How do you recognize a protein surface that mixes acids, bases and aromatic rings, most of them on loops? A charge that suits one patch may be repelled by the next, and every buried polar group needs a partner to replace the water it loses. That is the problem posed by our site on MJ0206, an uncharacterized protein from Methanocaldococcus jannaschii.

Here is the target: MEFIIKAKGHKNVSATHKTTLEITKEDYLTPTGHCIIGIDADKSMTDFSEEFKEKLRNAKKIIVEIEVEGIKDTIIGEGHKDLILNHPTDMVIRKSNYICPRTLMINANKSAKDINREIVKKLKEGKELIFKIIV

And here is our starting binder, an antibody Fv: VH: EVQLVQSGAEVKKPGASVKVSCKASGYVRKSSPAHWVRQAPGQGLEWIGGIILALDTTIYRRKFQGRVTMTADTSTSTVYMELSSLRSEDTAVYYCAREGYDALYYWGQGTLVTVSS VL: DVQVTQSPSSLSASVGDRVTITCRSSQSNLPTNLASITSWYLHKPGKAPQLLIYEASLQASGVPDRFSGSGSGTDFTLTISSLQPEDFATYYCMQLLNLLVTFGQGTKVEIK

Co-folded model of the target and the binder:
């Protein structure tokens, strides 16, 4: 089962945060937003069907594929029964096991600092980001 | 670059109410929760509650439930805390804070509220 | 509910001393890795609190390198490697547990 979100890069994307990676529906990014790789996302967790939320909560493996201009990177993490999945603007991938309304998945193998630097370069140019959640 | 500017000091009598404002100048994420924290003389920092604008909800420390109301005006980037039925032990400096990185990253300058007869 | 206890409650130190403050959460049955929700603050009279450390070990912007944090499980530590005159203040740990904020009781660092 897949869910696809389109977002935009921004000149202030640094993708340097050591423990998280985020996309948001908000339309701006300051230099202190080290985990945010995409803004102006077209969808949020409020757009997940109840079936998709339940698959996320029960998933031993969640795959997120990110793509910018044909260059892909893959993030693998886990669901959890306690995932809230209701945040209206933000979606956060966590290397830790911390769960809050923004948490999409936990125990991820990559954070913002770990994604392909060619993707980050294109995101700094404001290119479109495709964010695909596979469960 | 972000400043949280709070309303000025207040002197109140027991039984009155006080409403403190906190306006963000500069850019703060609309999804960033706002919190109120106080320090009474000789005491530590005490969390009062927060308003989670993104979820349109408020959460108050149990001790303050029933006496505190937190509201926000997102068009002016301003949050408010109103504390009612004031007592002398409510004398404190009241701080607003906004979250960043799941921590209290931005802080206001503080507002002294003095409750005396 | 959850209590966060700091140790010591106060200490006296001289400029140049190494200072260590510990923070312990009473709640042990939460998901592991409370580090992701643990932060440290400096507070001086008449000034706003200042974030020093977030996620147990990451320095906030503009915080001097002498401030470091560590810890895991329920136990966390703030270390000041060489105390400076401006570091005499009260220090607080704080945890965001299930969207709720809990402060430690504070540690006052005074000049010896």
């Amino acid at each position: 089962m897949e869910f696809i979100i389109k977002a935009k890069g921004h000149k202030n994307v640094s993708a340097t945060h050591k423990t998280t990676l985020e996309i948001t529906k908000e339309d701006y990014l300051t230099p202190t937003g080290h985990c945010i790789i995409g803004i102006d996302a077209d969808k949020s967790m409020t757009d997940f069907s109840e079936e998709f939320k339940e698959k996320l909560r029960n998933a031993k493996k969640i795959i997120v594929e990110i793509e910018v201009e044909g260059i892909k990177d893959t993030i693998i993490g886990e669901g959890h029964k306690d995932l809230i999945l209701n945040h209206p603007t933000d979606m956060v991938i966590r290397k830790s096991n911390y769960i809050c309304p923004r948490t999409l998945m936990i125990n991820a193998n990559k954070s913002a600092k770990d994604i392909n630097r060619e993707i980050v370069k294109k995101l700094k140019e404001g290119k479109e980001l495709i964010f695909k959640i596979i469960v | 670059e972000v400043q949280l500017v709070q309303s000025g000091a207040e002197v109140k009598k027991p039984g009155a109410s006080v409403k403190v404002s906190c306006k963000a100048s500069g850019y703060v994420r609309k999804s960033s929760p706002a919190h109120w924290v106080r320090q009474a003389p000789g005491q530590g920092l005490e969390w009062i509650g927060g308003i989670i604008l993104a979820l349109d909800t408020t959460i108050y420390r149990r001790k303050f439930q029933g006496r505190v109301t937190m509201t926000a005006d997102t068009s002016t980037s301003t949050v408010y805390m109103e504390l009612s039925s004031l007592r002398s032990e409510d004398t404190a400096v009241y701080y607003c804070a906004r979250e960043g990185y799941d921590a209290l990253y931005y802080w206001g300058q503080g507002t002294l509220v003095t409750v005396s007869s | 509910d959850v209590q966060v206890t700091q140790s010591p409650s106060s200490l006296s130190a001289s400029v140049g001393d190494r200072v260590t403050i510990t923070c312990r959460s009473s709640q042990s049955n939460l998901p592991t890795n409370l580090a992701s929700i643990t932060s440290w603050y400096l507070h001086k009279p008449g000034k706003a609190p200042q974030l020093l450390i977030y996620e147990a070990s990451l320095q906030a912007s503009g915080v001097p390198d002498r401030f470091s944090g560590s810890g895991s499980g329920t136990d966390f530590t703030l270390t000041i490697s060489s105390l400076q005159p401006e570091d005499f203040a009260t220090y607080y740990c704080m945890q965001l547990l299930n969207l709720l904020v809990t402060f430690g009781q504070g540690t006052k660092v005074e000049i010896k």

Every structure here is model-generated, and every effect on binding is predicted from those models, not measured. Binder residues carry H: or L: for the heavy or light chain, numbered sequentially along each; target residues have no prefix.

At the outset, H:Arg29 forms salt bridges with Glu22, Glu26 and Asp90, while H:Asp102 pairs with Arg94 and Arg102. H:Tyr27 rests against Tyr28 and Thr30, and L:Ile37 against Tyr98. Each mutant is built on the current lead and compared with it.

## Mutant 1

For L:P31H, the predicted binding call is an improvement over the start. The CDR-L1 proline only grazes Asn97, and the histidine finds no lasting partner, so contacts don't explain the gain. Perhaps removing the rigid ring lets the loop settle differently. This becomes the current lead.

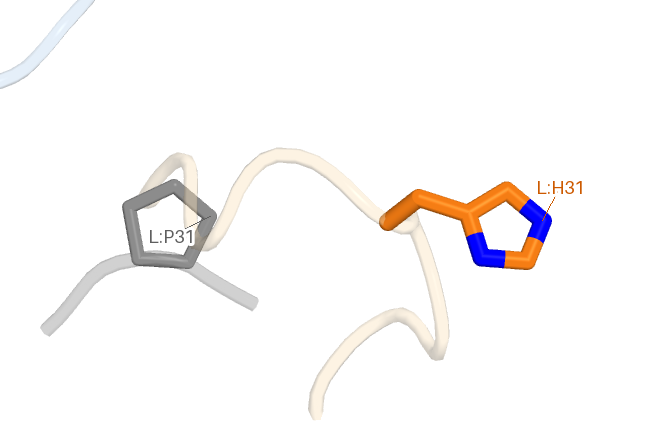
L:P31H, with the old binder laid onto the new pose, the old side chain gray and the new one orange; target residues, blue in close-ups, are too distant to appear here. The close-ups each come from a single predicted structure, whose polar contacts are dashed; the text counts only contacts that most of the models share.

## Mutant 2

The model suggests that H:Y27L + H:R29H + L:L34N + L:A35E leaves affinity far lower than before. No reliable pose emerges, so we can only reason from the old contacts. Histidine, shorter and mostly neutral, is probably a poor substitute for H:Arg29 among the target's acids. But the residues lying against Tyr28 and Asn97 change too, so blame is uncertain. We keep the current lead.

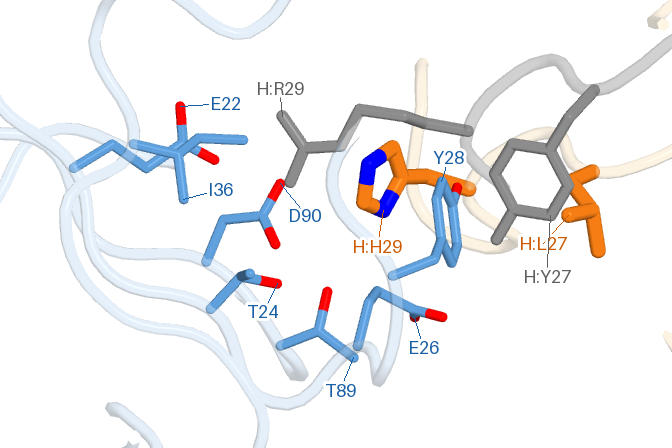
H:R29H and H:Y27L, with target residues including Glu22, Glu26, Tyr28 and Asp90.

## Mutant 3

The L:S36G form of the binder is predicted to grip the target far less tightly. This CDR-L1 serine has no stable target contact, and the mutant cannot be placed with confidence, so contacts offer no explanation. Glycine may loosen the loop that presents neighboring L:Ile37 to Tyr98. The serine stays.

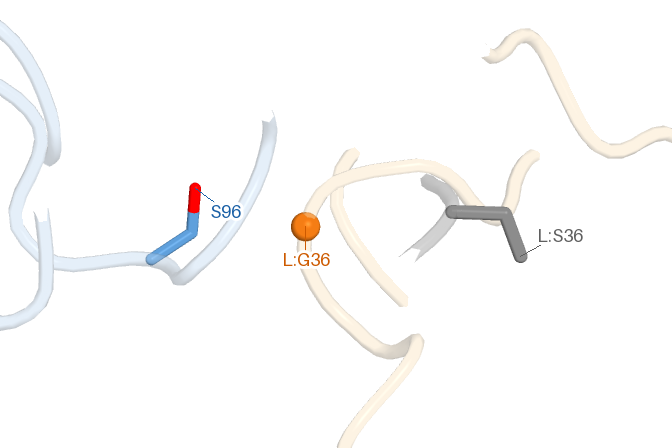
L:S36G near target Ser96, with the old binder laid onto the new pose.

## Mutant 4

After H:G100H + H:Y101E + L:N98G, the binder is expected to hold on slightly more tightly than the current lead. In CDR-H3, H:His100 now lies against Thr32 and hydrogen-bonds to its backbone, a bond previously supplied by H:Tyr101. H:Glu101 preserves the packing against His17 and adds a hydrogen bond to His34. L:Gly98 retains the backbone bond to Tyr98. The extra CDR-H3 contacts plausibly help, though no mutation is tested alone. All three carry forward.

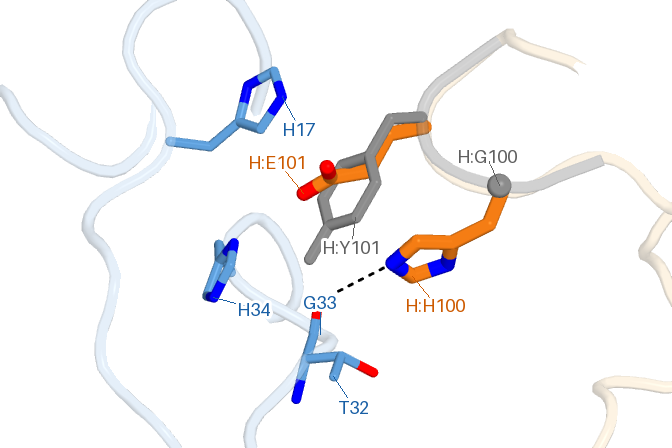
H:Y101E and H:G100H, with target His17, Thr32, Gly33 and His34.

## Mutant 5

For H:Y105E, the computed affinity is essentially unaltered. Neither side chain at this CDR-H3 position steadily engages the target. Elsewhere, H:Tyr27 gains a hydrogen bond to Glu26 but leaves Thr30, among other shifts that may cancel out. We retain the tyrosine.

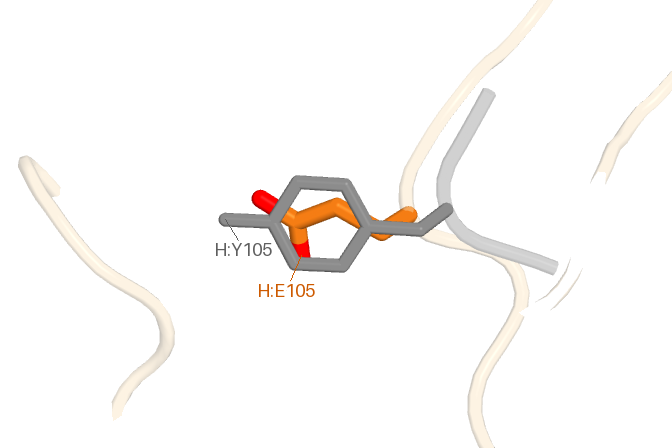
H:Y105E, with no target residue near enough to draw.

## Mutant 6

For H:H100G + H:E101H + L:H31P + L:G98D, the prediction calls binding greatly weakened. There is no trustworthy pose to inspect. The side chains that bonded to Thr32 and His34 are replaced, the CDR-L1 proline returns, and an acid enters CDR-L3 where it met Tyr98. Any of these could contribute, and none is kept.

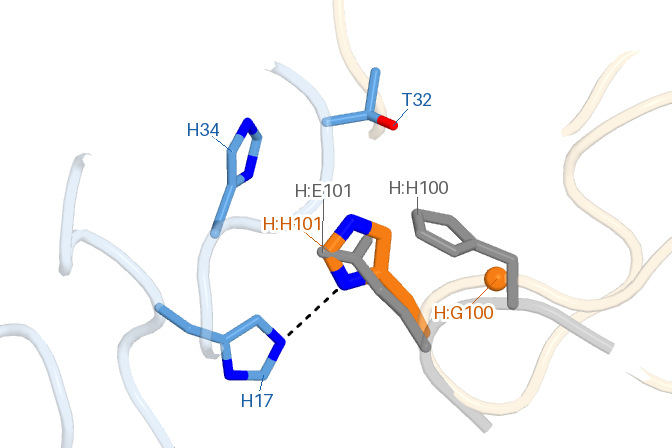
H:E101H and H:H100G, with target His17, Thr32 and His34.

## Mutant 7

Modelling suggests that H:R29D + H:S31Q + L:Y54N + L:G98I leaves affinity much lower, with no dependable pose. My main suspect is the charge reversal: aspartate would face Glu22, Glu26 and Asp90, turning attraction into repulsion. The hydrogen bond from H:Ser31 to Asp90 is also at risk, and we cannot separate out the light-chain mutations. The current lead stands.

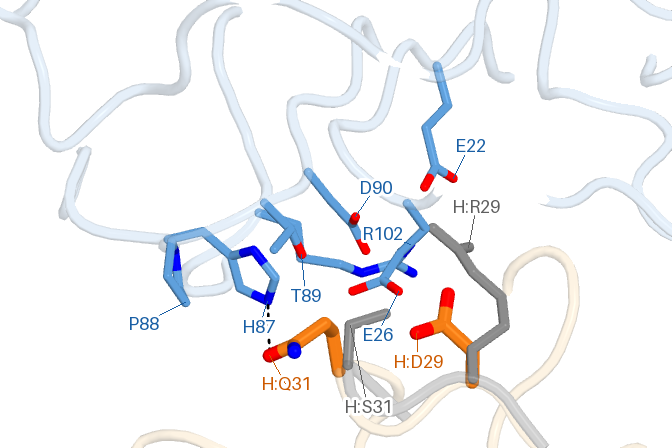
H:R29D and H:S31Q, with target residues including Glu22, Glu26, Asp90 and Arg102.

## Mutant 8

The H:D102Y form is expected to grip far less tightly. Here we have a single mutation, at the CDR-H3 aspartate that bridges to Arg94 and Arg102. The mutant's placement is uncertain, but a bulky, neutral ring cannot make those salt bridges, so lost charge, crowding or both are likely causes. The aspartate remains.

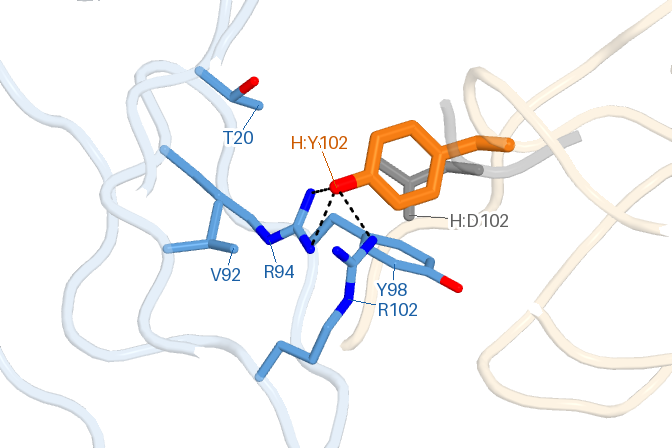
H:D102Y, with target Thr20, Val92, Arg94, Tyr98 and Arg102.

## Mutant 9

After H:Y27M + L:A35S + L:I37W, the modelled binder holds on about as tightly as the current lead. Methionine covers Tyr28 and Thr30 as tyrosine did, and L:Ser35 stays marginal. Tryptophan keeps the Tyr98 contact and reaches Ser96. Other contacts appear, while H:Glu101 loses its bond to His34. These packing positions seem to tolerate other hydrophobic shapes, but the mutations are not adopted.

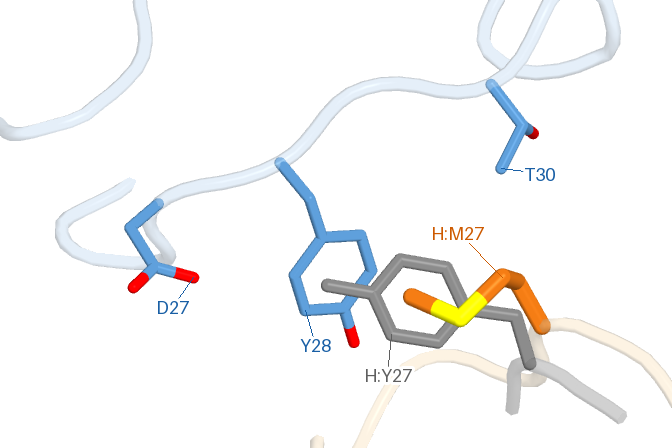
H:Y27M, with target Asp27, Tyr28 and Thr30.

## Mutant 10

For L:G98N, the computed call is slightly improved binding. Glycine made a backbone hydrogen bond to Tyr98, whereas the restored asparagine only brushes Ile84, Tyr98 and Pro101. That hardly explains a gain, although a less flexible CDR-L3 might. Asparagine goes into the current lead.

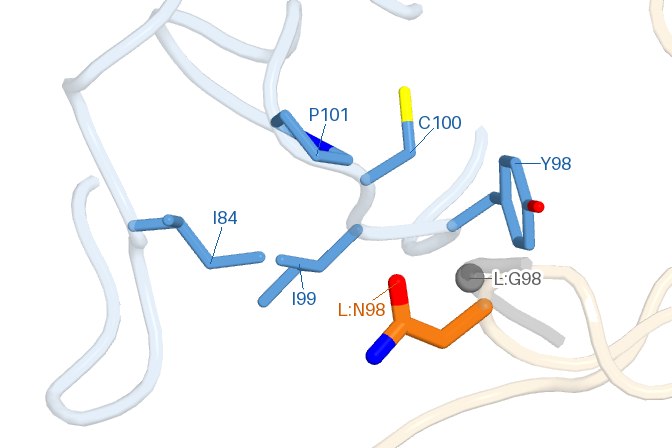
L:G98N, with target residues including Ile84, Tyr98 and Pro101.

## Mutant 11

The model suggests that H:D56G + H:H100N + H:E101H + L:A35P lowers affinity. H:Asn100 gives up the packing against Thr32, while H:His101 still bonds to His17. L:Pro35 settles against Asn97 and Tyr98, and H:Gly56, like the aspartate before it, has no regular partner. Losing Thr32 may outweigh the additions, including new CDR-H1 contacts, but that is an inference. We leave this mutant behind.

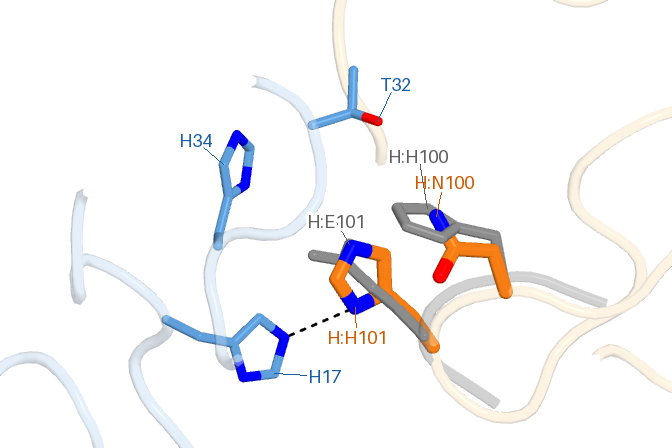
H:E101H and H:H100N, with target His17, Thr32 and His34.

## Mutant 12

The H:V28I + H:K30P + L:T32S + L:L96K form is predicted to grip far more tightly. H:Pro30 packs against Glu26, which lysine only skimmed, and L:Lys96 turns a glancing contact with Tyr98 into a hydrogen bond. H:Ile28 and L:Ser32 make no persistent contact.

Elsewhere, H:Ser31 bonds to Glu26, L:Tyr54 bonds to His17 and H:Ala54 meets Pro88, though H:Arg29 loses its bond to Thr24. Proline may brace CDR-H1 against the acidic patch, but credit belongs to the whole set, and all four carry forward.

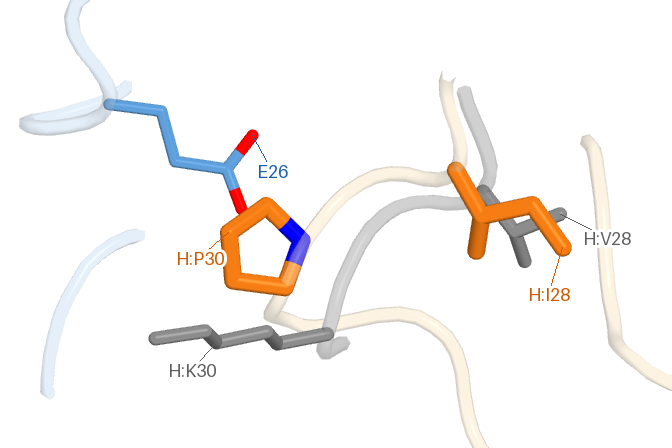
H:K30P and H:V28I, with target Glu26.

## Mutant 13

After H:P30K + H:H100L + L:N29P + L:L58I, the predicted hold is far looser than the current lead's. H:Lys30 trades packing against Glu26 for a backbone bond. H:Leu100, with no polar side-chain group, loses the bond to Thr32. L:Ile58 gives up packing against Lys18, and L:Pro29 stays out of steady contact. The bonds from H:Ser31 to Glu26 and L:Tyr54 to His17 also vanish, and new bonds elsewhere apparently cannot compensate. Nothing is retained.

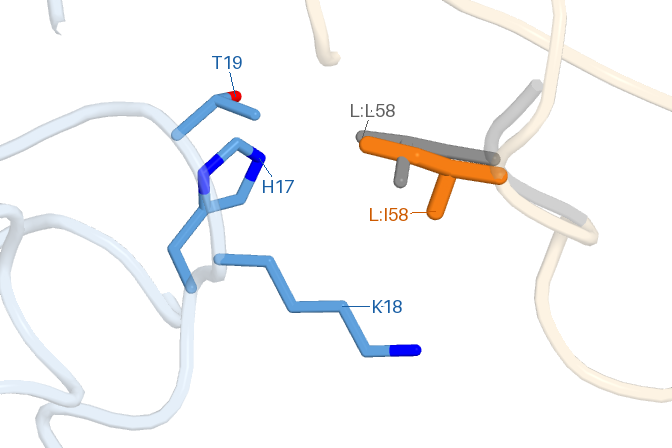
L:L58I, with target His17, Lys18 and Thr19.

## Mutant 14

For H:I52D + L:N98G, predicted affinity is slightly improved. Neither isoleucine nor aspartate at H:52, in CDR-H2, steadily touches the target, and the backbone bond from L:98 to Tyr98 is present before and after. H:Glu101 gains a bond to His17, while H:Ala54 leaves Pro88. Since asparagine alone edged out glycine earlier, H:Asp52 or the changed background may be responsible; the contacts don't settle it. Both mutations are kept.

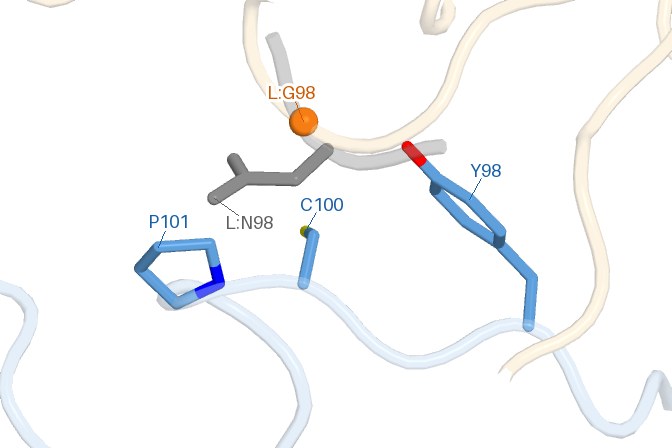
L:N98G, with target Tyr98, Cys100 and Pro101.

## What the predictions favor

Mutant 14 is our best design, with a confidently modelled interface and far better predicted binding than the start. Its net mutations are H:V28I + H:K30P + H:I52D + H:G100H + H:Y101E + L:P31H + L:T32S + L:L96K + L:N98G.

Here is its sequence: VH: EVQLVQSGAEVKKPGASVKVSCKASGYIRPSSPAHWVRQAPGQGLEWIGGIDLALDTTIYRRKFQGRVTMTADTSTSTVYMELSSLRSEDTAVYYCAREHEDALYYWGQGTLVTVSS VL: DVQVTQSPSSLSASVGDRVTITCRSSQSNLHSNLASITSWYLHKPGKAPQLLIYEASLQASGVPDRFSGSGSGTDFTLTISSLQPEDFATYYCMQKLGLLVTFGQGTKVEIK

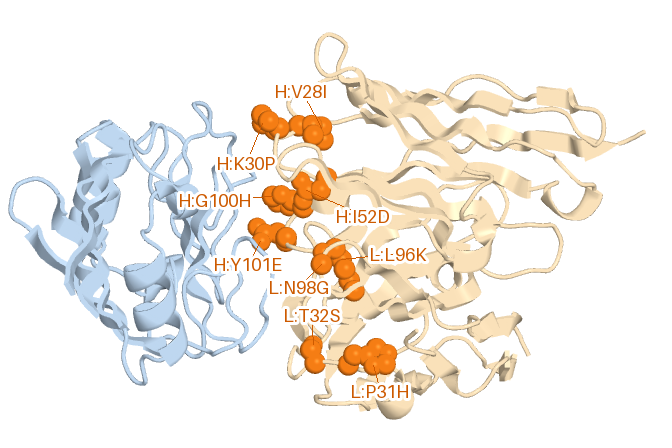
The whole final complex, with the target pale blue, the binder pale orange and side chains that differ from the start as orange spheres.

So what does this target want? The predictions favor charge matched patch by patch: a long cation at H:29 for Glu22, Glu26 and Asp90, and a small acid at H:102 for Arg94. Around these, they favor proline at H:30 and a small hydroxyl at H:31 beside Glu26, histidine at H:100 for Thr32, and polar partners for His17 and Thr19 at H:101, L:54 and L:55. Hydrophobic side chains at H:27 and L:37 cover the target's tyrosines, with some freedom of shape, while L:98 can bond through its backbone as glycine or asparagine.

Most of those preferences rest on modelled contacts or combined mutations, as does the warning against removing the positive charge at H:29. The single mutations give the clearest advice: avoid tyrosine in place of H:Asp102, glycine at L:36 and proline at L:31. Those last two remind us that a loop residue can matter to predicted binding while scarcely meeting the target.